# Designing a nanobody against ribonuclease H

The target is ribonuclease H from *Tieghemiomyces parasiticus*, possibly a single domain of it: MGNTKGYYRPRALTSAPKTLQVVYTDGMALRNGQADASGGVGVYFGPGDSRNISEPLKGARQTNQRAGLEAIKRAVESTPRNVPLRVRTDSSYAVGGLSDWGDRWESNGWTNSRGQPVANKDLFKEIGGLVKERTAPTTFEHVYAHRGSYGNQQAGNLARRGA

The starting nanobody, numbered sequentially along its chain: QVQLVETGGGLVQAGGSLRLSCAASGSISGLQLMGWFRQAPGKEREFVATIQISSGRTYYADSVKGRFTISRDNGKNMVYLQMHSLKPEDTAIYYCAAFGVVVTASGNPEDYWGQGTQVTVSS

The two are predicted to dock like this:
């Protein structure tokens, strides 16, 4: 009790605190890279939360990167503006784009290190705009897909069902 | 393995000021967000003020905007909460918190919390 740090180290089944929201997101594309690829979007707020999402990825481009970004977009849209939000994803691509690389891309006209347009810049710009309108912080945190995180497994299940 | 230690709490009259300090030590590389949360008796812990480590952008709960200021001293790994115009409803235990990428066996990021410092605002 007295020496316990990280009180916020939740059990896999506990919901986020009322004044701080943790949301797990995942996106996947069945047959990714093929003509008949089918993407799914998964968003997990907690057990039985009415905001949980399991839906097909919409649009012509059916990739796992787009499904992951769409899941993140939906998580941000579904969280009140004034509640601190921690979005967890196993996509280092999404975390890098939203946390570390986005400001650089805005300053350089959305151009990657090879001098080409940033892939999926439409979704990155949409998410960035949503975050800028929030009055509480938003963080994007990488979690490891193979480490048994219950929340990440639930988001993955939702994404698979949506695909 | 981040350790957070709060200081600066105490008893103050309504309308008064206090400055809270949070010293961070340990494996602090990779932290994304630091800040202050508070918990009044019988209530859940609530967001007060945070600062984004990479950008320096600050965020405040509506109830404290204009009265509280969060700042950071990167050279000393210190985060401060300057509180002005204190009200009895600001009475709470104030916790320093840090969030970010965590090296753990659990596979989830860990949140780090201090033990808290009491702020009591008398009417």
């Amino acid at each position: 009790m007295g020496n316990t740090k990280g009180y916020y180290r939740p059990r896999a089944l506990t919901s986020a605190p009322k004044t701080l929201q943790v949301v797990y997101t995942d996106g996947m594309a069945l047959r990714n890279g093929q003509a008949d690829a089918s993407g799914g979007v998964g968003v997990y707020f907690g057990p039985g939360d009415s905001r949980n999402i399991s839906e097909p990825l919409k649009g012509a481009r059916q990739t796992n990167q787009r499904a992951g970004l769409e899941a993140i977009k939906r998580a941000v849209e579904s969280t009140p503006r004034n509640v601190p939000l921690r979005v967890r994803t196993d996509s280092s691509y999404a975390v890098g784009g939203l946390s570390d690389w986005g400001d650089r891309w805005e300053s350089n006209g959305w151009t990657n290190s090879r001098g080409q347009p940033v892939a999926n810049k439409d979704l990155f710009k949409e998410i960035g705009g949503l975050v800028k309108e929030r009055t509480a912080p938003t963080t994007f945190e990488h979690v490891y897909a193979h480490r048994g995180s219950y929340g990440n497994q639930q988001a993955g299940n939702l994404a698979r069902r949506g695909a | 393995q981040v350790q957070l230690v709060e200081t600066g709490g105490g008893l103050v009259q309504a309308g008064g000021s206090l400055r809270l300090s949070c010293a961070a030590s340990g494996s602090i590389s990779g932290l994304q967000l630091m800040g202050w949360f508070r918990q009044a008796p019988g209530k859940e812990r609530e967001f007060v003020a945070t600062i984004q480590i990479s950008s320096g952008r600050t965020y405040y709960a509506d109830s404290v905007k204009g009265r509280f200021t969060i700042s950071r001293d990167n050279g000393k790994n210190m985060v401060y909460l300057q509180m002005h115009s204190l009200k009895p409803e600001d009475t709470a235990i104030y916790y320093c918190a840090a969030f970010g990428v965590v090296v753990t066996a659990s596979g989830n990021p860990e949140d780090y919390w201090g033990q808290g410092t009491q702020v009591t605002v008398s009417s």

All structures and binding outcomes here are computed predictions, not measurements.

## Lysine in place of Gly107

The binder's Gly107, in CDR3, only grazes the target's Val143, Tyr144 and Arg147. What happens with lysine there?

The design comes out ahead in the prediction and is kept. The lysine merely brushes Tyr144, but the pose shifts, and the binder's Asn108 trades a hydrogen bond with the target's Ser149 for one with the Tyr144 backbone. The benefit is probably indirect.

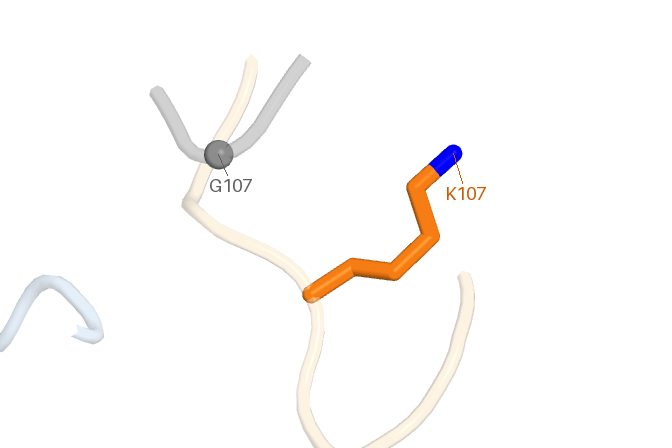
Lysine in place of Gly107, with the old binder laid onto the new pose, the old residue gray and the new orange; target residues, blue elsewhere, are too distant to draw. Throughout, dashed lines are the polar contacts of just the one model drawn; the description keeps to bonds found in a majority of the models.

## Methionine, isoleucine and serine in place of Leu33, Phe99 and Asn108

The binder's Leu33 (CDR1) rests on the target's Pro137. In CDR3, Phe99 lies against the target's Leu20 and Arg86, while Asn108 meets Val143 and bonds to Tyr144. How does replacing all three fare?

It comes out behind in the prediction and is dropped. In a shifted pose, methionine adds the target's Thr139, isoleucine loses Leu20, and serine holds nothing steadily. The CDR3 losses may outweigh the gain, though no mutation can be singled out.

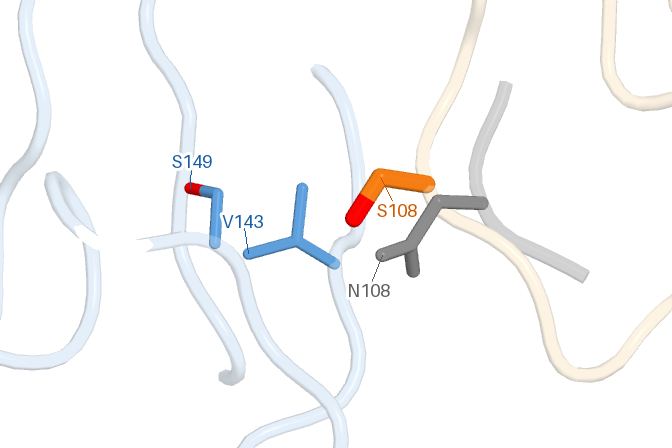
Serine in place of Asn108 near the target's Val143 and Ser149, with the old binder laid onto the new pose.

## Arginine, glutamine and serine in place of Ser54, Pro109 and Glu110

The binder's Ser54 (CDR2) and Glu110 (CDR3) have no steady partners. Pro109 touches the target's Val143 and bonds through its backbone to Arg88. Where do these three mutations leave the design?

It comes out far ahead in the prediction, and all three are carried forward. The pose shifts, and serine hydrogen-bonds to the target's Arg86 and Glu141, also reaching Glu141 through its backbone. Arginine skims the target's Asp100 and Asp103, and glutamine skims Arg88 and Glu141. Removing a negative charge near Glu141 and adding a positive one near the aspartates could both help, but the credit is shared.

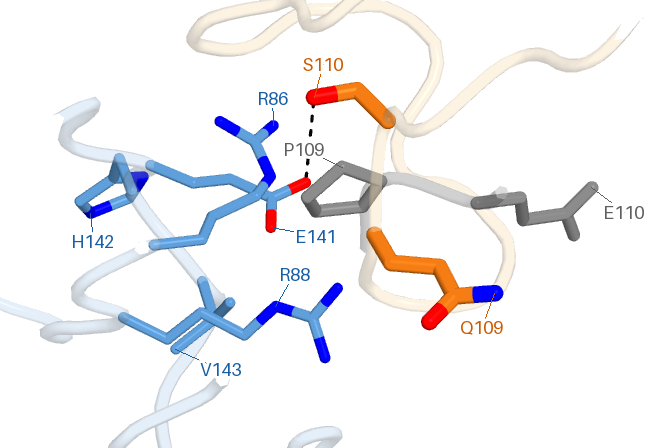
Glutamine and serine in place of Pro109 and Glu110, beside the target's Arg86, Arg88, Glu141, His142 and Val143.

## Asparagine in place of Asp111

In CDR3, the binder's Asp111 forms salt bridges with the target's Arg86 and Arg88 but sits near the like-charged Glu141. How does a neutral side chain compare?

In the prediction, asparagine comes out behind, so aspartate stays. A hydrogen bond to Arg86 replaces the salt bridges, and the binder's Ser110 loses its backbone bond to Glu141. Attraction to the arginines seems to outweigh the repulsion.

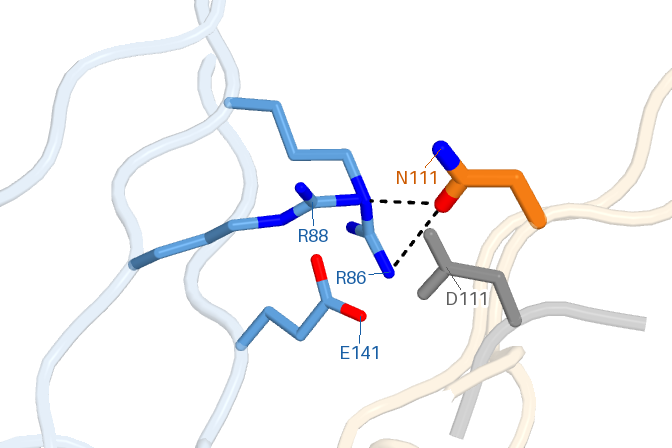
Asparagine in place of Asp111, with the target's Arg86, Arg88 and Glu141.

## Aspartate in place of Leu33

The binder's Leu33 now lies against the target's Pro137 and Thr139. What does aspartate do here?

This design comes out far behind in the prediction and is discarded. It cannot be placed reliably on the target. Covering a charge with a largely nonpolar surface is probably costly.

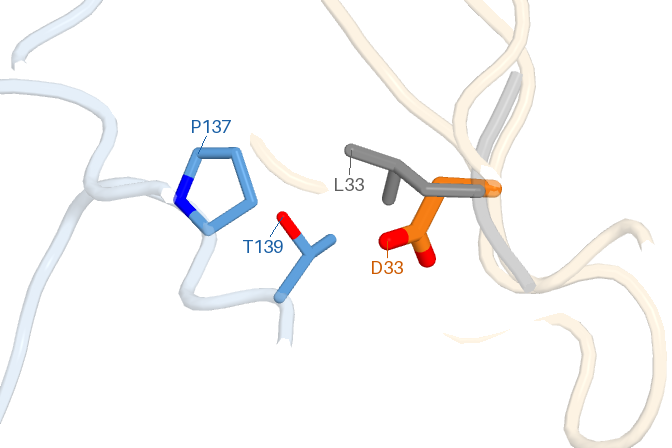
Aspartate in place of Leu33, laid onto the earlier pose by the target's Pro137 and Thr139.

## Aspartate, tryptophan and asparagine in place of Tyr59, Gly100 and Val102

The binder's Tyr59 (CDR2) covers the target's Thr135, Ala136 and Pro137. In CDR3, Gly100 bonds through its backbone to the target's Arg86, and Val102 grazes His142. What follows when all three change?

The trio comes out far behind in the prediction and is not kept. Its pose is uncertain. Losing the aromatic ring or crowding the glycine's position could each be responsible.

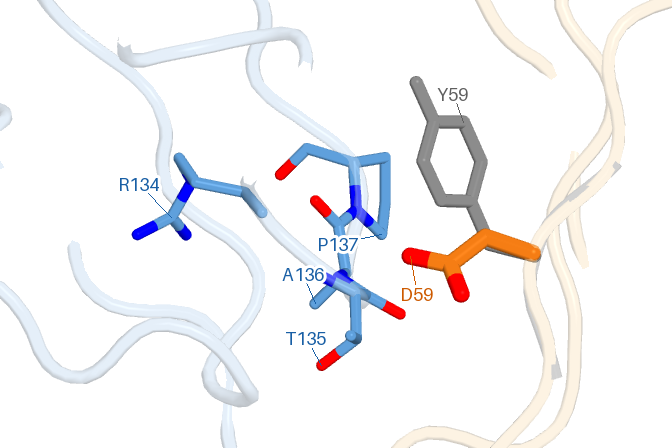
Aspartate in place of Tyr59, laid onto the earlier pose beside the target's Arg134 through Pro137.

## Tryptophan in place of Leu33

How does a large aromatic side chain compare with the binder's leucine against the target's Pro137 and Thr139?

Tryptophan comes out far behind in the prediction, and leucine stays. No dependable binding arrangement emerges. Being hydrophobic is apparently not enough, and the rigid double ring may not fit.

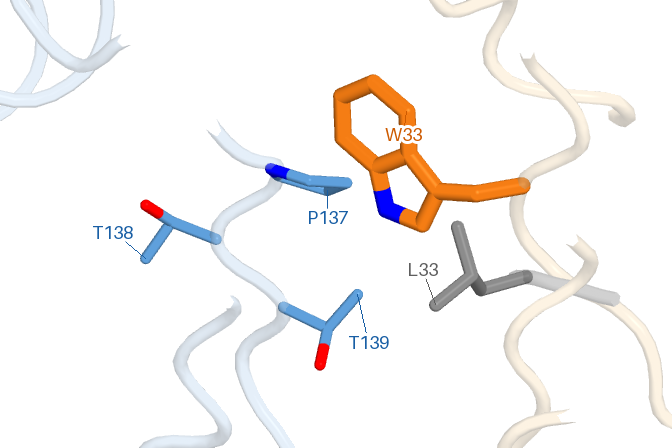
Tryptophan in place of Leu33, near the target's Pro137, Thr138 and Thr139.

## Threonine in place of Ser110

The binder's Ser110 hydrogen-bonds to the target's Arg86 and Glu141. What difference does an extra methyl group make?

The design comes out behind in the prediction, so serine remains. Threonine keeps the side-chain bonds and presses against Glu141, but the backbone bond to that residue disappears. Branching may nudge the loop out of position.

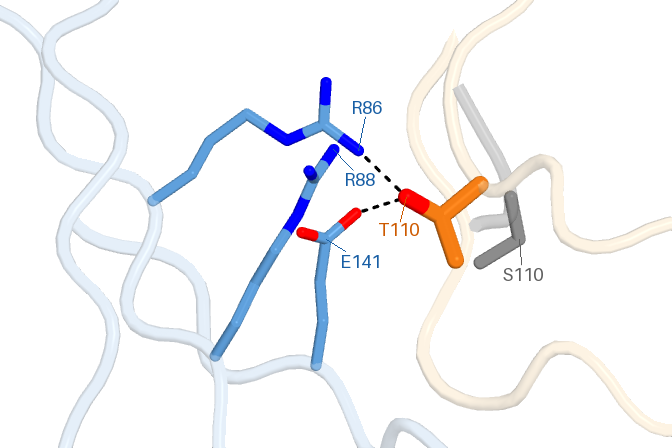
Threonine in place of Ser110, among the target's Arg86, Arg88 and Glu141.

## Threonine in place of Asn108

In the best design so far, the binder's Asn108 only brushes the target's Val143, Tyr144 and Arg147 through Ser149. How does threonine do there?

It comes out behind in the prediction and is set aside. Threonine finds no steady partner. The binder's Arg54 gains a bond to the target's Ser99 backbone, but Ser110 loses its backbone bond to the target's Glu141. Asparagine may help position the loop.

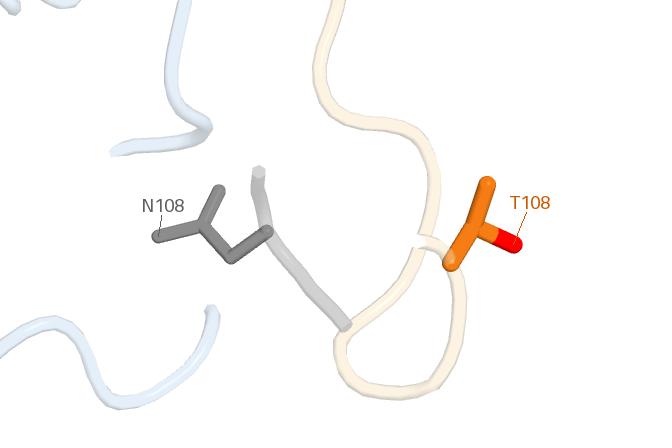
Threonine in place of Asn108, with the old binder laid onto the new pose and no target residue near enough to draw.

## Leucine in place of Phe99

The binder's Phe99 spans the target's Leu20 and Arg86. What is the effect of a smaller hydrophobic residue?

The prediction has leucine coming out behind, and phenylalanine stays. Leucine hardly reaches Arg86 and, like isoleucine earlier, misses Leu20. The shifted pose adds contacts elsewhere but breaks backbone bonds to the target's Lys18, Arg86 and His142. The ring's reach probably helps seat the binder.

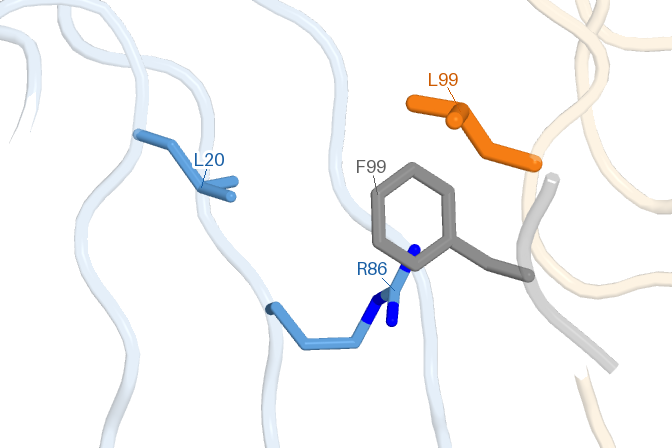
Leucine in place of Phe99, with the target's Leu20 and Arg86.

## Aspartate in place of Asn108

The binder's Asn108 skims the target's loop around Tyr144 and Arg147. What happens when it takes on a negative charge?

This mutation comes out far behind in the prediction and is dropped. Aspartate bonds to the target's Tyr24, while the binder's Tyr59 loses the target's Thr135 and Ser110 loses its backbone bond to Glu141. Like serine and threonine, aspartate lacks a side-chain hydrogen-bond donor with asparagine's reach. The contacts do not fully explain so large a drop.

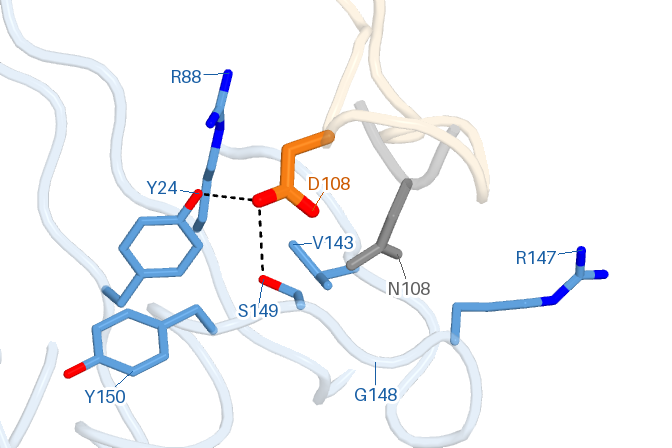
Aspartate in place of Asn108, with nearby target residues including Tyr24, Arg88, Val143 and Arg147.

## Isoleucine, tryptophan and leucine in place of Thr50, Tyr59 and Val102

In CDR2, the binder's Thr50 touches the target's Pro137, and Tyr59 covers Thr135 through Pro137. Its Val102 grazes the target's His142. How do three larger side chains fare?

Together they come out far behind in the prediction, and none is kept. Isoleucine adds the target's Pro84 and leucine meets Arg88, but tryptophan loses Thr135. The pose shifts, breaking bonds to the backbone of the target's Phe140 and His142. The combined bulk may pry the binder off that strand.

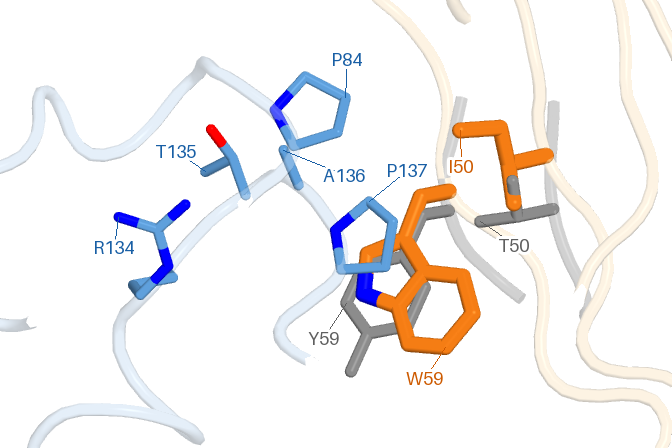
Isoleucine and tryptophan in place of Thr50 and Tyr59, beside the target's Pro84 and Arg134 through Pro137.

## Tyrosine in place of Leu33

The binder's Leu33 sits on the target's Pro137 and Thr139. What about a single ring bearing a hydroxyl?

With tyrosine, the design comes out far behind in the prediction and is discarded. Its position on the target is unresolved. As with tryptophan, the ring may be too bulky.

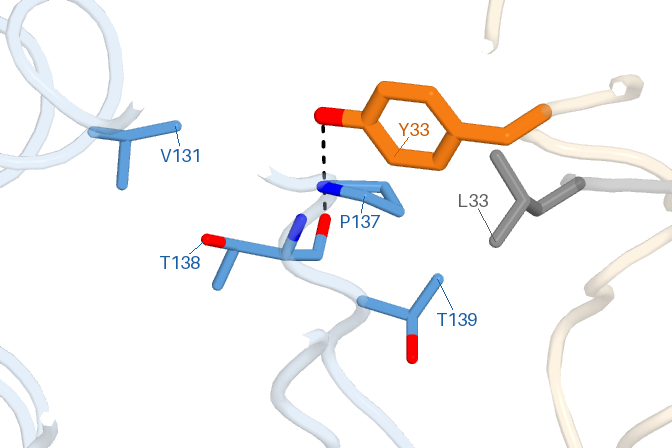
Tyrosine in place of Leu33, near the target's Val131, Pro137, Thr138 and Thr139.

## Glutamate in place of Gln52

The binder's Gln52, in CDR2, makes only glancing contact with the target's Thr138. What does adding a charge do?

Glutamate comes out ahead in the prediction and joins the best design so far. It has no steady target contact, although the binder's Asn108 now settles against the target's Tyr144. The contacts give no clear reason for the gain.

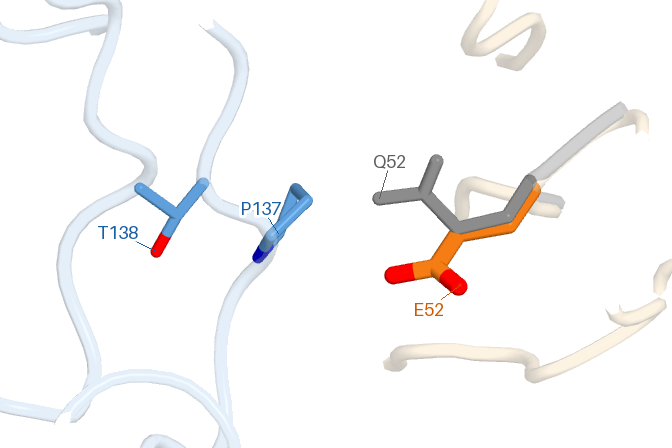
Glutamate in place of Gln52, near the target's Pro137 and Thr138.

## Histidine in place of Ser110

The binder's Ser110 links the target's Arg86 and Glu141. How does histidine, another hydrogen-bonding residue, compare?

It comes out far behind in the prediction, leaving serine in place. Histidine bonds to Glu141 but loses Arg86 and the backbone bond. Contacts with the target's Thr19, Leu20 and Tyr144 backbone also go, though one with Lys132 appears. Together with threonine, this suggests there is little room beyond serine.

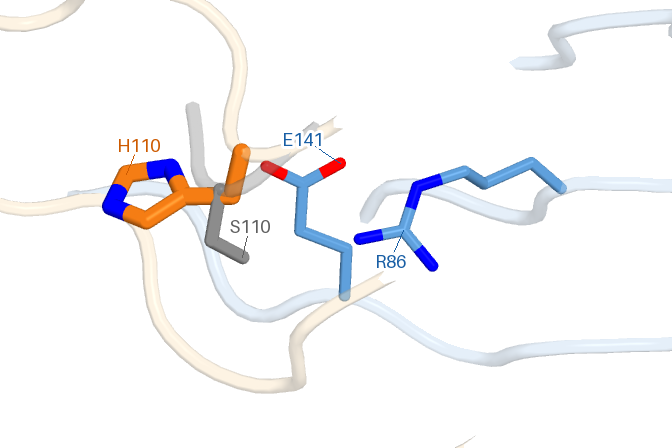
Histidine in place of Ser110, with the target's Arg86 and Glu141.

## Phenylalanine in place of Leu33

What happens when a purely nonpolar ring takes over from the binder's leucine at the target's Pro137 and Thr139?

Phenylalanine comes out far behind in the prediction and is dropped. It too yields no trustworthy pose. Since it lacks tyrosine's hydroxyl, size and shape are the likelier problem for the aromatics.

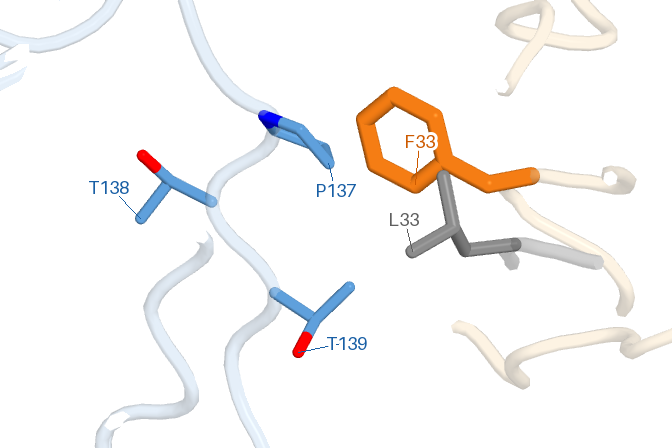
Phenylalanine in place of Leu33, by the target's Pro137, Thr138 and Thr139.

## Leucine, aspartate and tyrosine in place of Gln32, Leu33 and Arg54

In CDR1, the binder's Gln32 touches the target's Thr139 and bonds to the Phe140 backbone, while Leu33 rests on Pro137 and Thr139. Its Arg54 now forms salt bridges with the target's Asp100 and Asp103. How does this combination fare?

It comes out far behind in the prediction, with no reliable placement, and is not kept. Leucine cannot make glutamine's side-chain bond, nor tyrosine the salt bridges. However, aspartate at position 33 had a similar effect alone, so the other two cannot be judged.

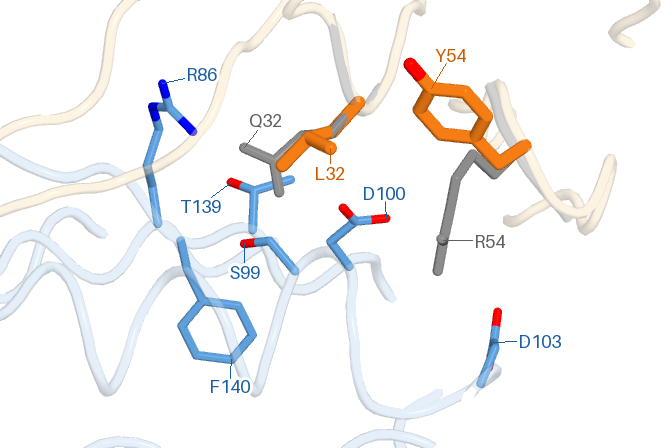
Leucine and tyrosine in place of Gln32 and Arg54, laid onto the earlier pose near target residues including Asp100, Asp103, Thr139 and Phe140.

## What this target wants from a binder

The best design overall carries Glu52, Arg54, Lys107, Gln109 and Ser110. It comes out far ahead of the start in the prediction, with a confidently modelled interface.

Its sequence: QVQLVETGGGLVQAGGSLRLSCAASGSISGLQLMGWFRQAPGKEREFVATIEIRSGRTYYADSVKGRFTISRDNGKNMVYLQMHSLKPEDTAIYYCAAFGVVVTASKNQSDYWGQGTQVTVSS

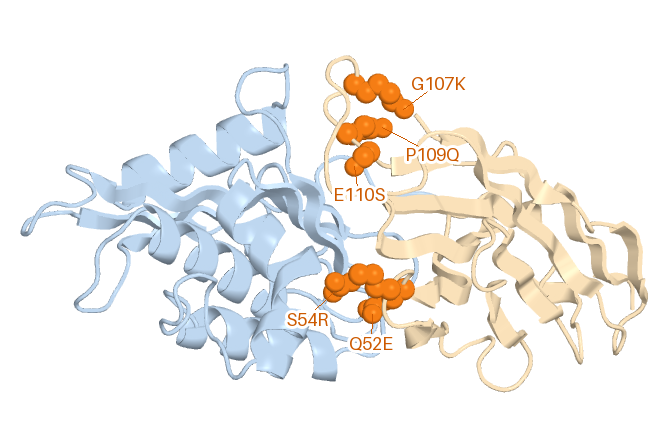
The final complex, with the target pale blue, the binder pale orange and side chains that differ from the start as orange spheres.

The predictions favor a mid-sized aliphatic leucine at binder position 33, against the target's Pro137 and Thr139, and phenylalanine's reach at 99, across Leu20 and Arg86. At the target's charged cluster of Arg86, Arg88 and Glu141, they favor a small hydroxyl at binder position 110 and a negative charge at 111. Asparagine is preferred at 108, beside the target's Tyr144. Lys107 and Glu52 seem to help the binder indirectly.

Other modelled contacts were never tested singly. The binder's Arg54 pairs with the target's Asp100 and Asp103, its Phe47, Thr50 and Tyr59 surround the target's Pro137, and its Gln32 and Val101 bond to the target's backbone at Phe140 and His142.

In the binder, the predictions argue against aromatics or aspartate at 33, smaller aliphatics at 99, threonine or aspartate at 108, added bulk at 110 and neutralizing 111. Several mutations gained a contact yet came out behind while backbone hydrogen bonds were lost, so the predictions seem to favor side chains that leave those bonds intact.